# A nanobody against the helices and exposed strand of NusB

The surface this nanobody covers on NusB, a transcription antitermination protein from Alphaproteobacteria, has two parts: a largely nonpolar patch formed by neighboring helices, and a stretch of strand and loop that offers backbone for hydrogen bonding.

Target sequence: MSVAVGAHSGREAARLMAVQALYQMDIAATPLEKIIEEFNTYRLAFPIETADGPVETVDAKDNFLDADRDHFEALLRGVVDEQRQIDKAINDLLREGWVLRRLDITLRAIMRAGTFELMFCKDIPAKVCISEYTSMAHAYFNAPEAGMANAIFEKIANSVRP

Starting nanobody: QVQLVESGGGLVQAGGSLRLSCAASGRTDNILIVGWFRQAPGKEREIVGAIYWYLRITYYADSVRGRVTISRDYAQNTVYLQMNSLKPEDTAVYYCAAIPKRGFPDLTPPSSYDYWGQGTQVTVSS

The two are predicted to dock like this:
């Protein structure tokens, strides 16, 4: 069974870049504008491929999509600007006795970015947001953490996306 | 508990192309990043690029960006390094390496990588 590869965009890499930037800000206390400057030369890309392998051409630059810099900056600045509201939305949905600050730093960054996109980027379908950030959680964690993130994203989407 | 085996090295003329393969086995569900490194005679091992195993997002060193592509065949647990417009200075032993699932590791230093293949020689003749 092949998985369709269409609909790839520079937003996938931009989301990962934004989560990495949030993580770095969290551990190093780096100011927002310095992080944005440091990530100006950071080049994540998404290869154009099918389930059977990469789509190869003679010109290597045609084989991948560069990150959407506008989306990266929108995510990063947006999470910082709206962090209080974002953190409240997440904390209200965590299990009794848990707060966002107690979560793994990587998981916290994923949840903040995903929540921002759900709450404030309504031109992007909720299913896309949930799928992308849940996949990221699965890449870094085992099933319990990724499942928790997915459940919280679904609840946030139900609340803010009629 | 991840095993990595490179293949596809050999002799190629300058201007040519070569595709290296890295077959992963064992606990491949635990892989976060696969990186390609190279070590030329008398030089230190250096990153060529990397791919996030599940996300298929890539990173390329500035020295090779535009000439190489890293991709993944999820069905066969294989990562590829496609190299084009090869130059004699690309002559090196090429290694694949893997970082298991953990935070946001720095993906460029070799010390970040837990699992290594034996390497495959690429020789680019003038």

Numbering is sequential along each chain, not by an antibody scheme. At the outset, the binder's CDR2 spans both parts, from target Leu16 and Ala139 to Ala45. CDR3 lies near target Tyr23 and Tyr140, and the framework reaches target Phe64.

All structures and outcomes here are computed predictions, untested by experiment. Each variant makes replacements in the best nanobody so far, called the reference.

## 1. N30D, T58A and D106Y

Binder Thr58 in CDR2 hydrogen-bonds to the backbone of target Ala45, while Asn30 in CDR1 and Asp106 in CDR3 have no lasting partners. Predicted affinity increases, and all three replacements enter the reference.

Ala58 keeps the main-chain bond and rests against target Pro47, and Tyr106 reaches target Gln24. Asp30 stays unengaged. A methyl group may suit the proline ring better than a branched, polar side chain, but the contributions cannot be separated here.

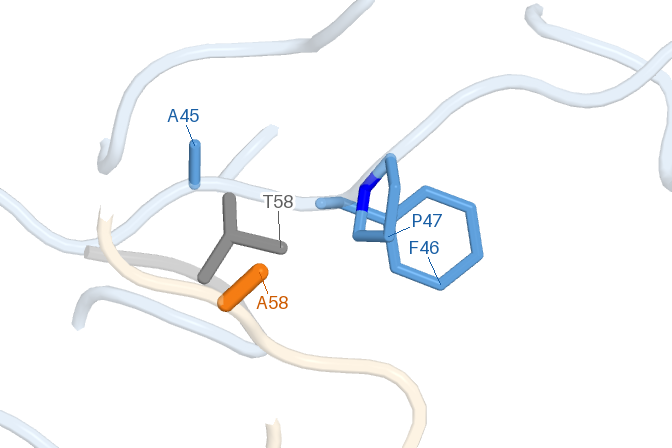
T58A beside target Ala45, Phe46 and Pro47, with the old side chain gray, the new one orange and target residues blue. These views use one predicted model apiece and draw its polar contacts as dashes; the text follows the consensus of the predictions, so the two can differ.

## 2. L55R

Leu55 of CDR2 sits among target Leu16, Ser135, Met136 and Ala139. The variant is predicted to bind far worse and is dropped.

No reliable pose emerges. Arginine probably brings a charge into a mostly nonpolar hollow that cannot compensate for its loss of water.

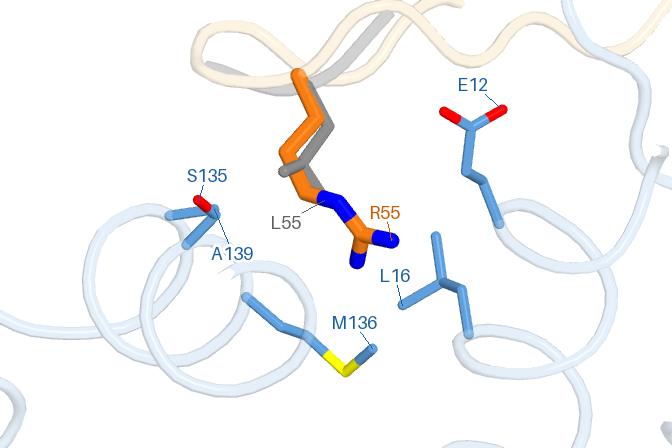
L55R laid onto the earlier pose, among target Leu16, Ser135, Met136 and Ala139.

## 3. Y54T

In CDR2, Tyr54 leans on target Ala139. Threonine is predicted to be beneficial and is carried forward.

Thr54 only grazes Ala139, but binder Leu32 now packs against that residue. Removing the ring may let CDR1 settle closer to the helix.

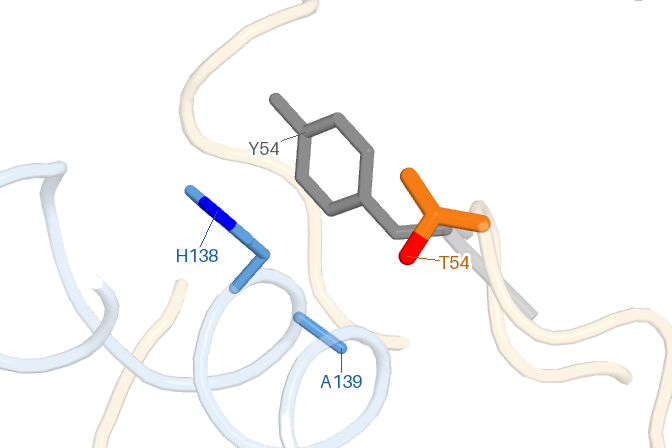
Y54T next to target His138 and Ala139.

## 4. I51D, Y52W and L55I

Within CDR2, Ile51 brushes target Pro47 and Leu55 fills its hollow. Binder Tyr52 lies against target Leu16 and Tyr140 and hydrogen-bonds to Gln20 and Tyr140. Predicted affinity decreases sharply, so the reference stands.

The variant has no dependable placement. Aspartate may disturb the nanobody's own packing, tryptophan lacks the phenolic hydroxyl, and isoleucine branches closer to the backbone than leucine. Any of these could be responsible.

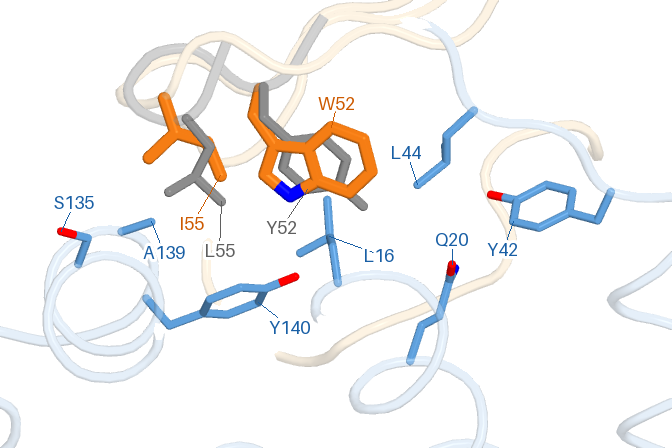
Y52W and L55I with target Leu16, Gln20, Ala139 and Tyr140.

## 5. A58L, Y59F and F104M

Binder Ala58 meets target Ala45 and Pro47, and its neighbor Tyr59 meets target Tyr42. Phe104 of CDR3 contacts target Leu16, Val19, Gln20, Tyr23, Thr106 and Tyr140. This combination is predicted to bind worse and is set aside.

Leu58 adds target Phe64, and Phe59 adds target Arg43 and Leu44, but Met104 merely skims Tyr23. Binder Leu55 also loses target Met136. The gains along the strand may not repay looser packing on the helices.

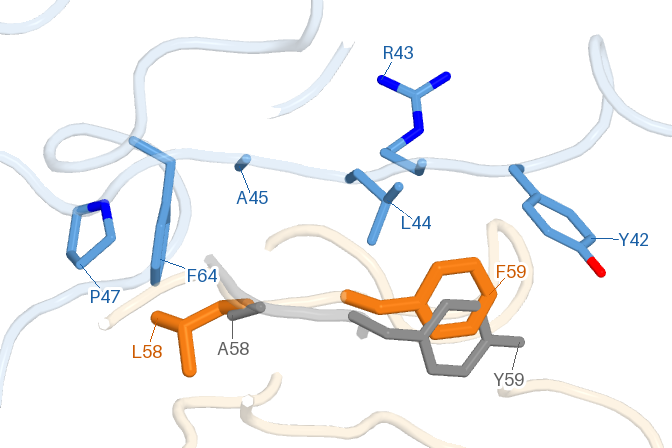
A58L and Y59F along target Tyr42, Arg43, Leu44, Pro47 and Phe64.

## 6. P105F

Pro105 in CDR3 has no consistent contact with NusB at this stage. The replacement is predicted to be deleterious, and proline stays.

Phenylalanine finds no partner either, and the pose shifts. Direct contacts do not explain the loss; proline's restricted backbone may help shape the loop.

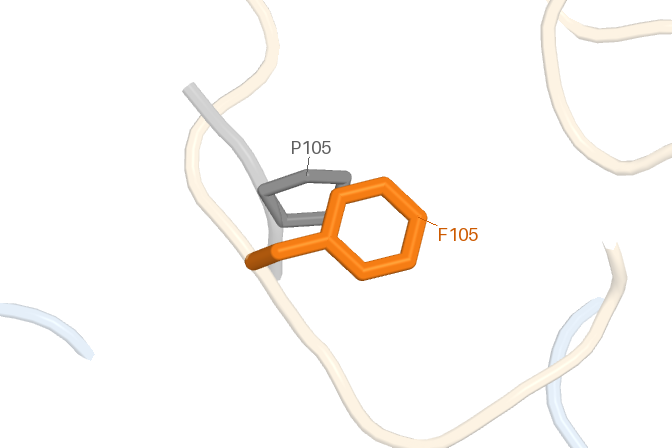
P105F, with no target residue near enough to draw.

## 7. G103V

Gly103 of CDR3 lightly touches target Thr106 and Tyr140. With valine, predicted affinity decreases greatly, leaving the reference unchanged.

Val103 does pack against target Tyr23. The loop probably needs either the close approach or the backbone angles that glycine allows, and a β-branched residue restricts both.

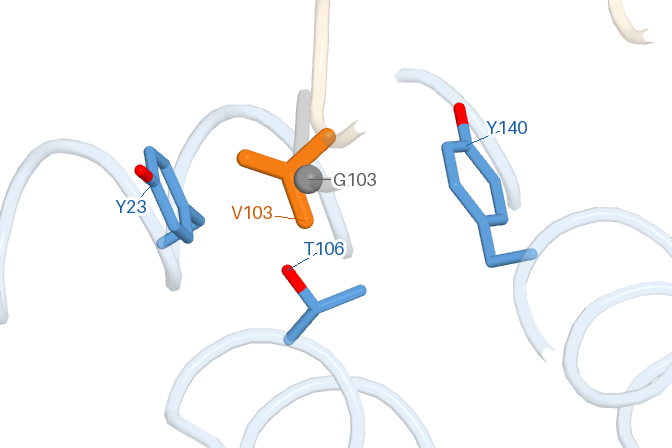
G103V near target Tyr23, Thr106 and Tyr140.

## 8. L32I, I57V and G103I

Leu32 of CDR1 covers target Ala139 and Tyr140, and Ile57 of CDR2 covers target Glu12, Ala13, Leu16 and Leu44. Binder Gly103 grazes target Thr106 and Tyr140. The variant is predicted to bind much worse and is discarded.

Ile32 keeps its partners, Val57 loses Glu12 and Ala13, and Ile103 meets target Tyr23. The pose moves, and binder Lys101 loses its bond to the target His138 backbone. Given variant 7, branching at position 103 could suffice, although the shorter Val57 may add to the cost.

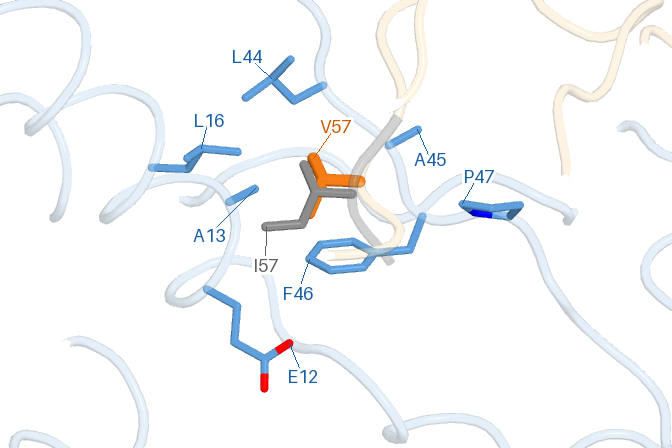
I57V among target Glu12, Ala13, Leu16 and Leu44.

## 9. L55M, R56P and Y59M

In CDR2, Leu55 occupies the hollow between helices, Arg56 lies on target Phe46, and Tyr59 on target Tyr42. Together the replacements are predicted to be strongly deleterious, and none is kept.

In a shifted pose, Met55 retains only target Leu16 and Ala139, Pro56 meets target His8, and Met59 touches target Tyr42 and Leu44. Binder Ile57 and Ala58 both lose packing. Proline may distort the CDR2 backbone, though its effect is not isolated.

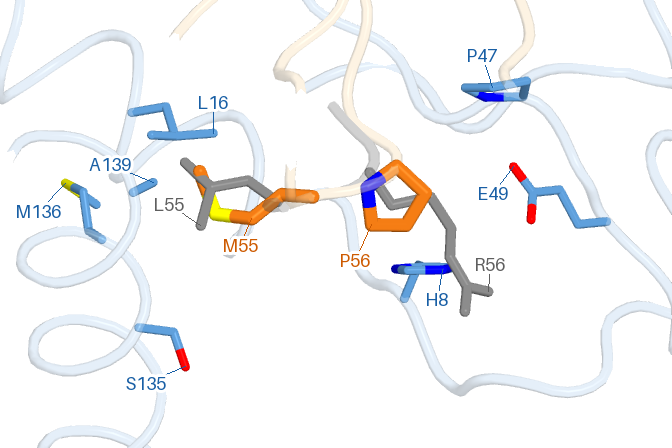
L55M and R56P with target His8, Leu16, Met136 and Ala139.

## 10. F104W

Binder Phe104 spreads over the helical patch, from target Leu16 to Tyr23 and Tyr140. Tryptophan is predicted to be neutral, and the reference keeps phenylalanine.

Trp104 contacts only Tyr23, so the contacts alone would suggest a loss. Perhaps the broad packing of Phe104 matters less than it appears to.

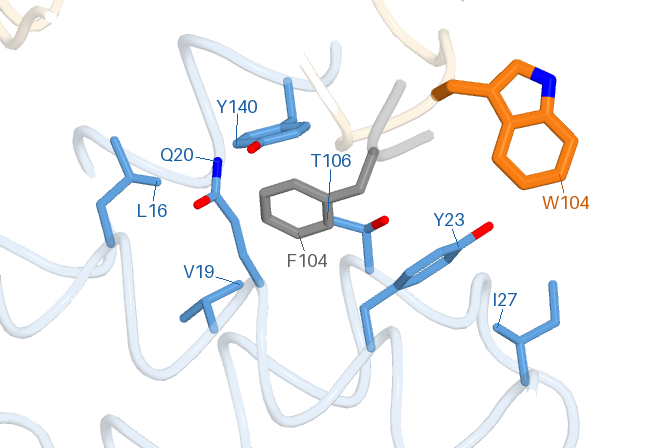
F104W with target Leu16, Val19, Gln20, Tyr23 and Tyr140.

## 11. Y52A

Binder Tyr52 packs against target Leu16 and Tyr140 while hydrogen-bonding to Gln20 and Tyr140. Predicted affinity decreases steeply with alanine, so tyrosine remains.

No convincing pose is found. Losing both ring and hydroxyl likely removes an anchor that bridges two target helices.

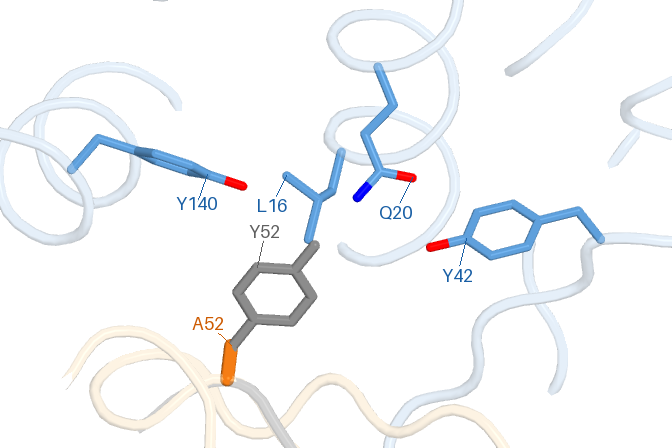
Y52A laid onto the earlier pose, with target Leu16, Gln20, Tyr42 and Tyr140.

## 12. G103T

Binder Gly103 lies just within reach of target Thr106 and Tyr140. The threonine variant is predicted to bind worse and is not adopted.

Thr103 meets target Tyr23, but binder Tyr59 and Lys101 lose their packing on target Tyr42 and Tyr140, respectively. The penalty is milder than with valine, yet again suggests that this turn accommodates branching poorly.

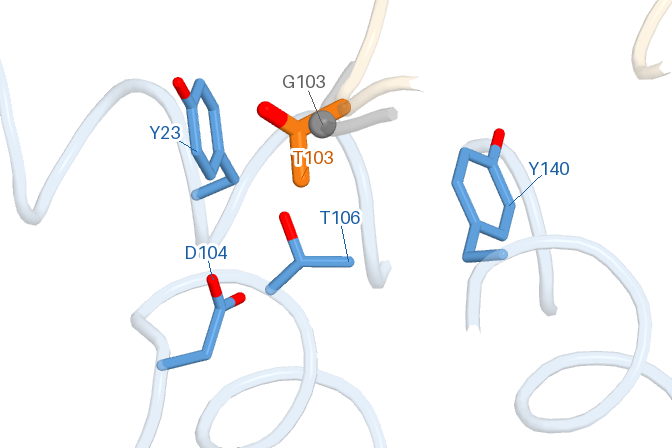
G103T beside target Tyr23, Asp104, Thr106 and Tyr140.

## 13. T54R, A58T and L107I

Binder Thr54 skims target Ala139, Ala58 holds target Ala45 and Pro47, and Leu107 of CDR3 rests on target Tyr42. Predicted affinity decreases, and the reference holds.

The nanobody docks differently. Arg54 packs against target His138 and Ala139, and Ile107 makes a backbone hydrogen bond to target Asn63, while Thr58 only brushes target Leu65. Losing the strand pairing may outweigh the new contacts.

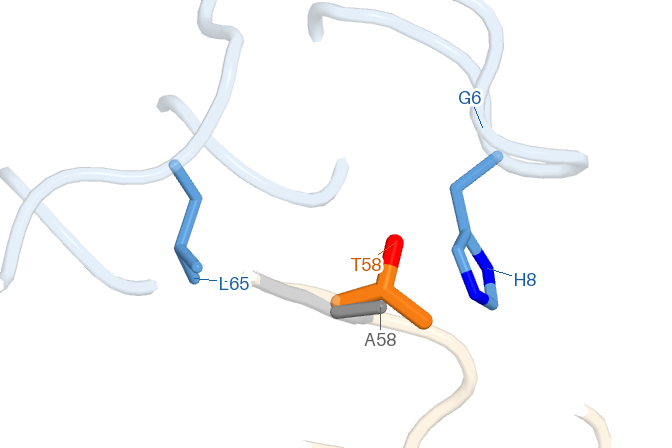
A58T with the old binder laid onto the new pose, near target Gly6, His8 and Leu65.

## 14. Y52E

Tyr52 of CDR2 links target Leu16, Gln20 and Tyr140. Glutamate is predicted to be highly deleterious and is rejected.

The complex has no well-defined arrangement. Glutamate can accept hydrogen bonds, but it would put a charge beside Leu16. With the alanine result, this suggests that the site needs both the ring and its neutral hydroxyl.

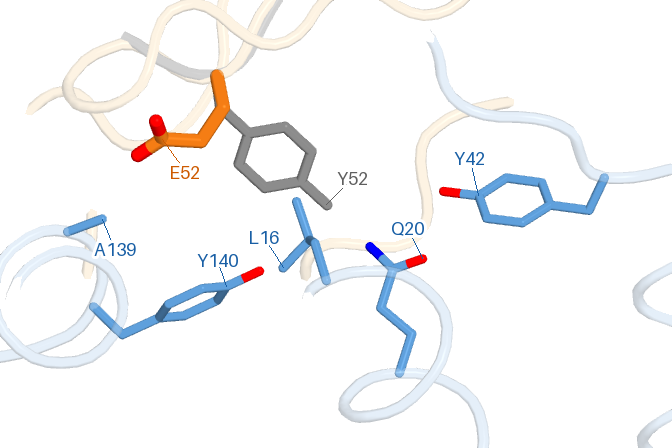
Y52E laid onto the earlier pose, with target Leu16, Gln20 and Tyr140.

## 15. L107G

Leu107 of CDR3 lies against target Tyr42. The glycine variant is predicted to bind better and becomes the reference.

Gly107 makes no persistent contact, but binder Pro105 now packs against target Tyr140 and forms backbone hydrogen bonds to target Gln20 and Tyr140. Less bulk or more backbone freedom probably lets CDR3 reseat on the helices.

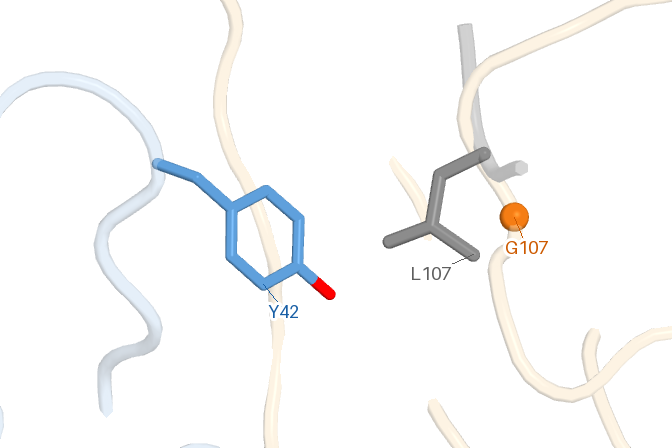
L107G beside target Tyr42.

## 16. K101F, R102K and Y106Q

In CDR3, Lys101 bonds to the backbone of target His138 and Phe141 and leans on Tyr140. Binder Arg102 pairs backbones with Tyr140, touches Phe141 and forms a salt bridge with target Glu145. Binder Tyr106 engages target Gln20 and Tyr23. Predicted affinity decreases markedly, and the variant is dropped.

In a different pose, Phe101 meets target Tyr23 and Ile27, Lys102 has no stable partner, and Gln106 grazes target Glu38. The replacements probably dismantle the polar network at the helix end, though their shares are unknown.

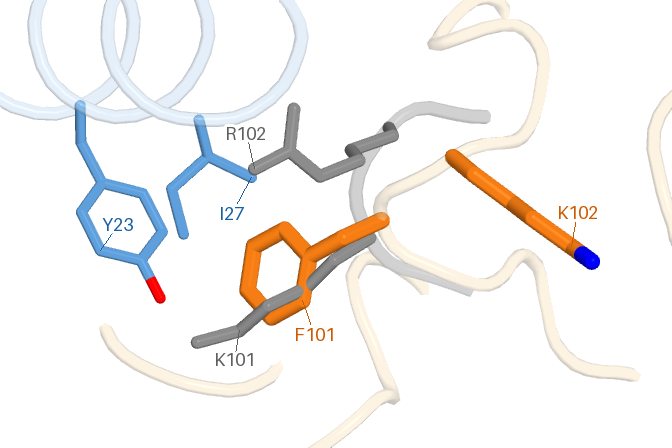
K101F and R102K with the old binder laid onto the new pose, near target Tyr23 and Ile27.

## 17. A58T

Binder Ala58 pairs with the backbone of target Ala45 and fits against Pro47. Restoring the original threonine alone is predicted to be strongly deleterious, so alanine stays.

The pose shifts, leaving Thr58 faintly touching target Phe64. Binder Leu32 loses target Ala139, and Leu55 loses target Leu16 and Met136. Threonine allowed strand pairing in the starting design, so the preference for alanine may depend on how the surrounding interface now sits.

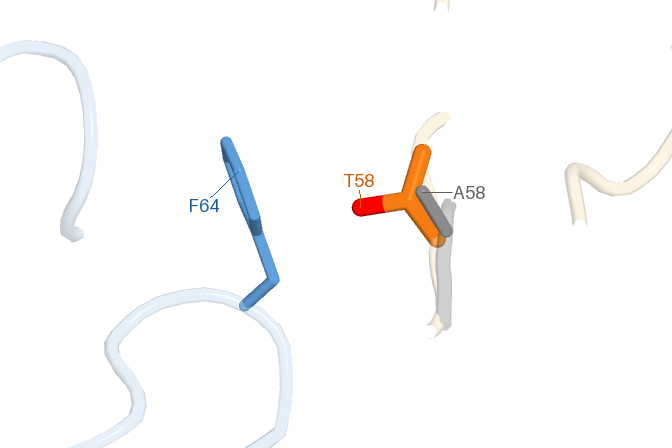
A58T with the old binder laid onto the new pose, near target Phe64.

## 18. Y59Q, P105I and Y106F

Binder Tyr59 contacts target Tyr42, and Pro105 engages target Gln20, Tyr23 and Tyr140. Binder Tyr106 lies on Gln20 and Tyr23 and bonds to the Gln20 backbone. The variant is predicted to bind far worse and is not kept.

As the pose shifts, Ile105 disengages, Gln59 barely reaches target Arg43 and Leu44, and Phe106 skims target Gln24 and Phe39. Losing proline's rigidity and the Tyr106 hydroxyl plausibly unseats CDR3, but Y59Q may also contribute.

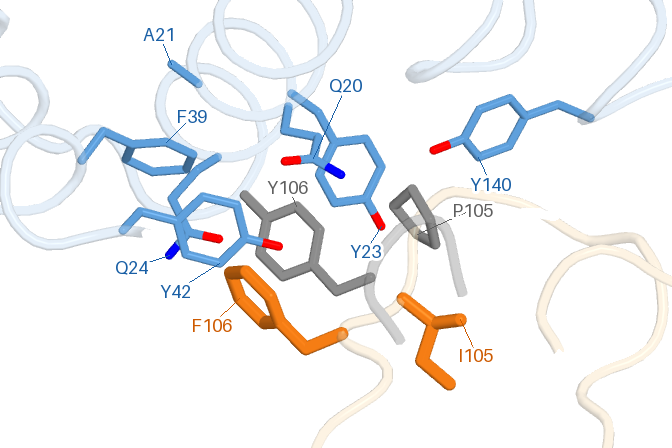
Y106F and P105I with target Gln20, Tyr23, Gln24, Phe39 and Tyr140.

## What NusB wants from a binder

The best design is variant 15, carrying N30D, Y54T, T58A, D106Y and L107G. It is predicted to bind far better than the start, with a confidently modelled interface.

Final nanobody: QVQLVESGGGLVQAGGSLRLSCAASGRTDDILIVGWFRQAPGKEREIVGAIYWTLRIAYYADSVRGRVTISRDYAQNTVYLQMNSLKPEDTAVYYCAAIPKRGFPYGTPPSSYDYWGQGTQVTVSS

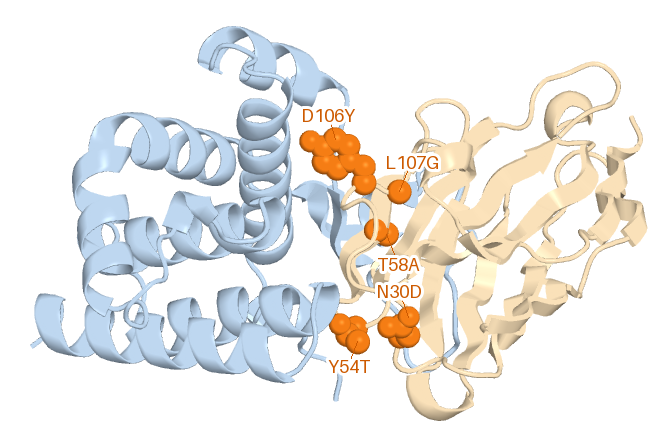
The final complex, with the target pale blue, the binder pale orange and side chains that differ from the start as orange spheres.

On the helices, the predictions favor tyrosine at binder position 52, bridging target Leu16 and Gln20, with aliphatic packing from binder Leu32, Leu55 and Ile57. Along the strand, they favor a small alanine at 58, paired with target Ala45, while framework Tyr60 and Arg65 cover target Phe64.

In CDR3, the favored arrangement has Lys101 and Arg102 bonding to the helix end around target Tyr140, with Pro105 and Tyr106 against target Gln20 and Tyr23. Glycine is preferred at binder positions 103 and 107 and threonine over tyrosine at 54, while 104 tolerates phenylalanine or tryptophan where tested.

The predictions argue against truncating Tyr52, introducing charge at 52 or 55, placing β-branched residues at 58 or 103, and exchanging Pro105 for a bulky residue. On this surface, a smaller side chain that lets its neighbors settle is often predicted to do more than a larger one that adds a contact.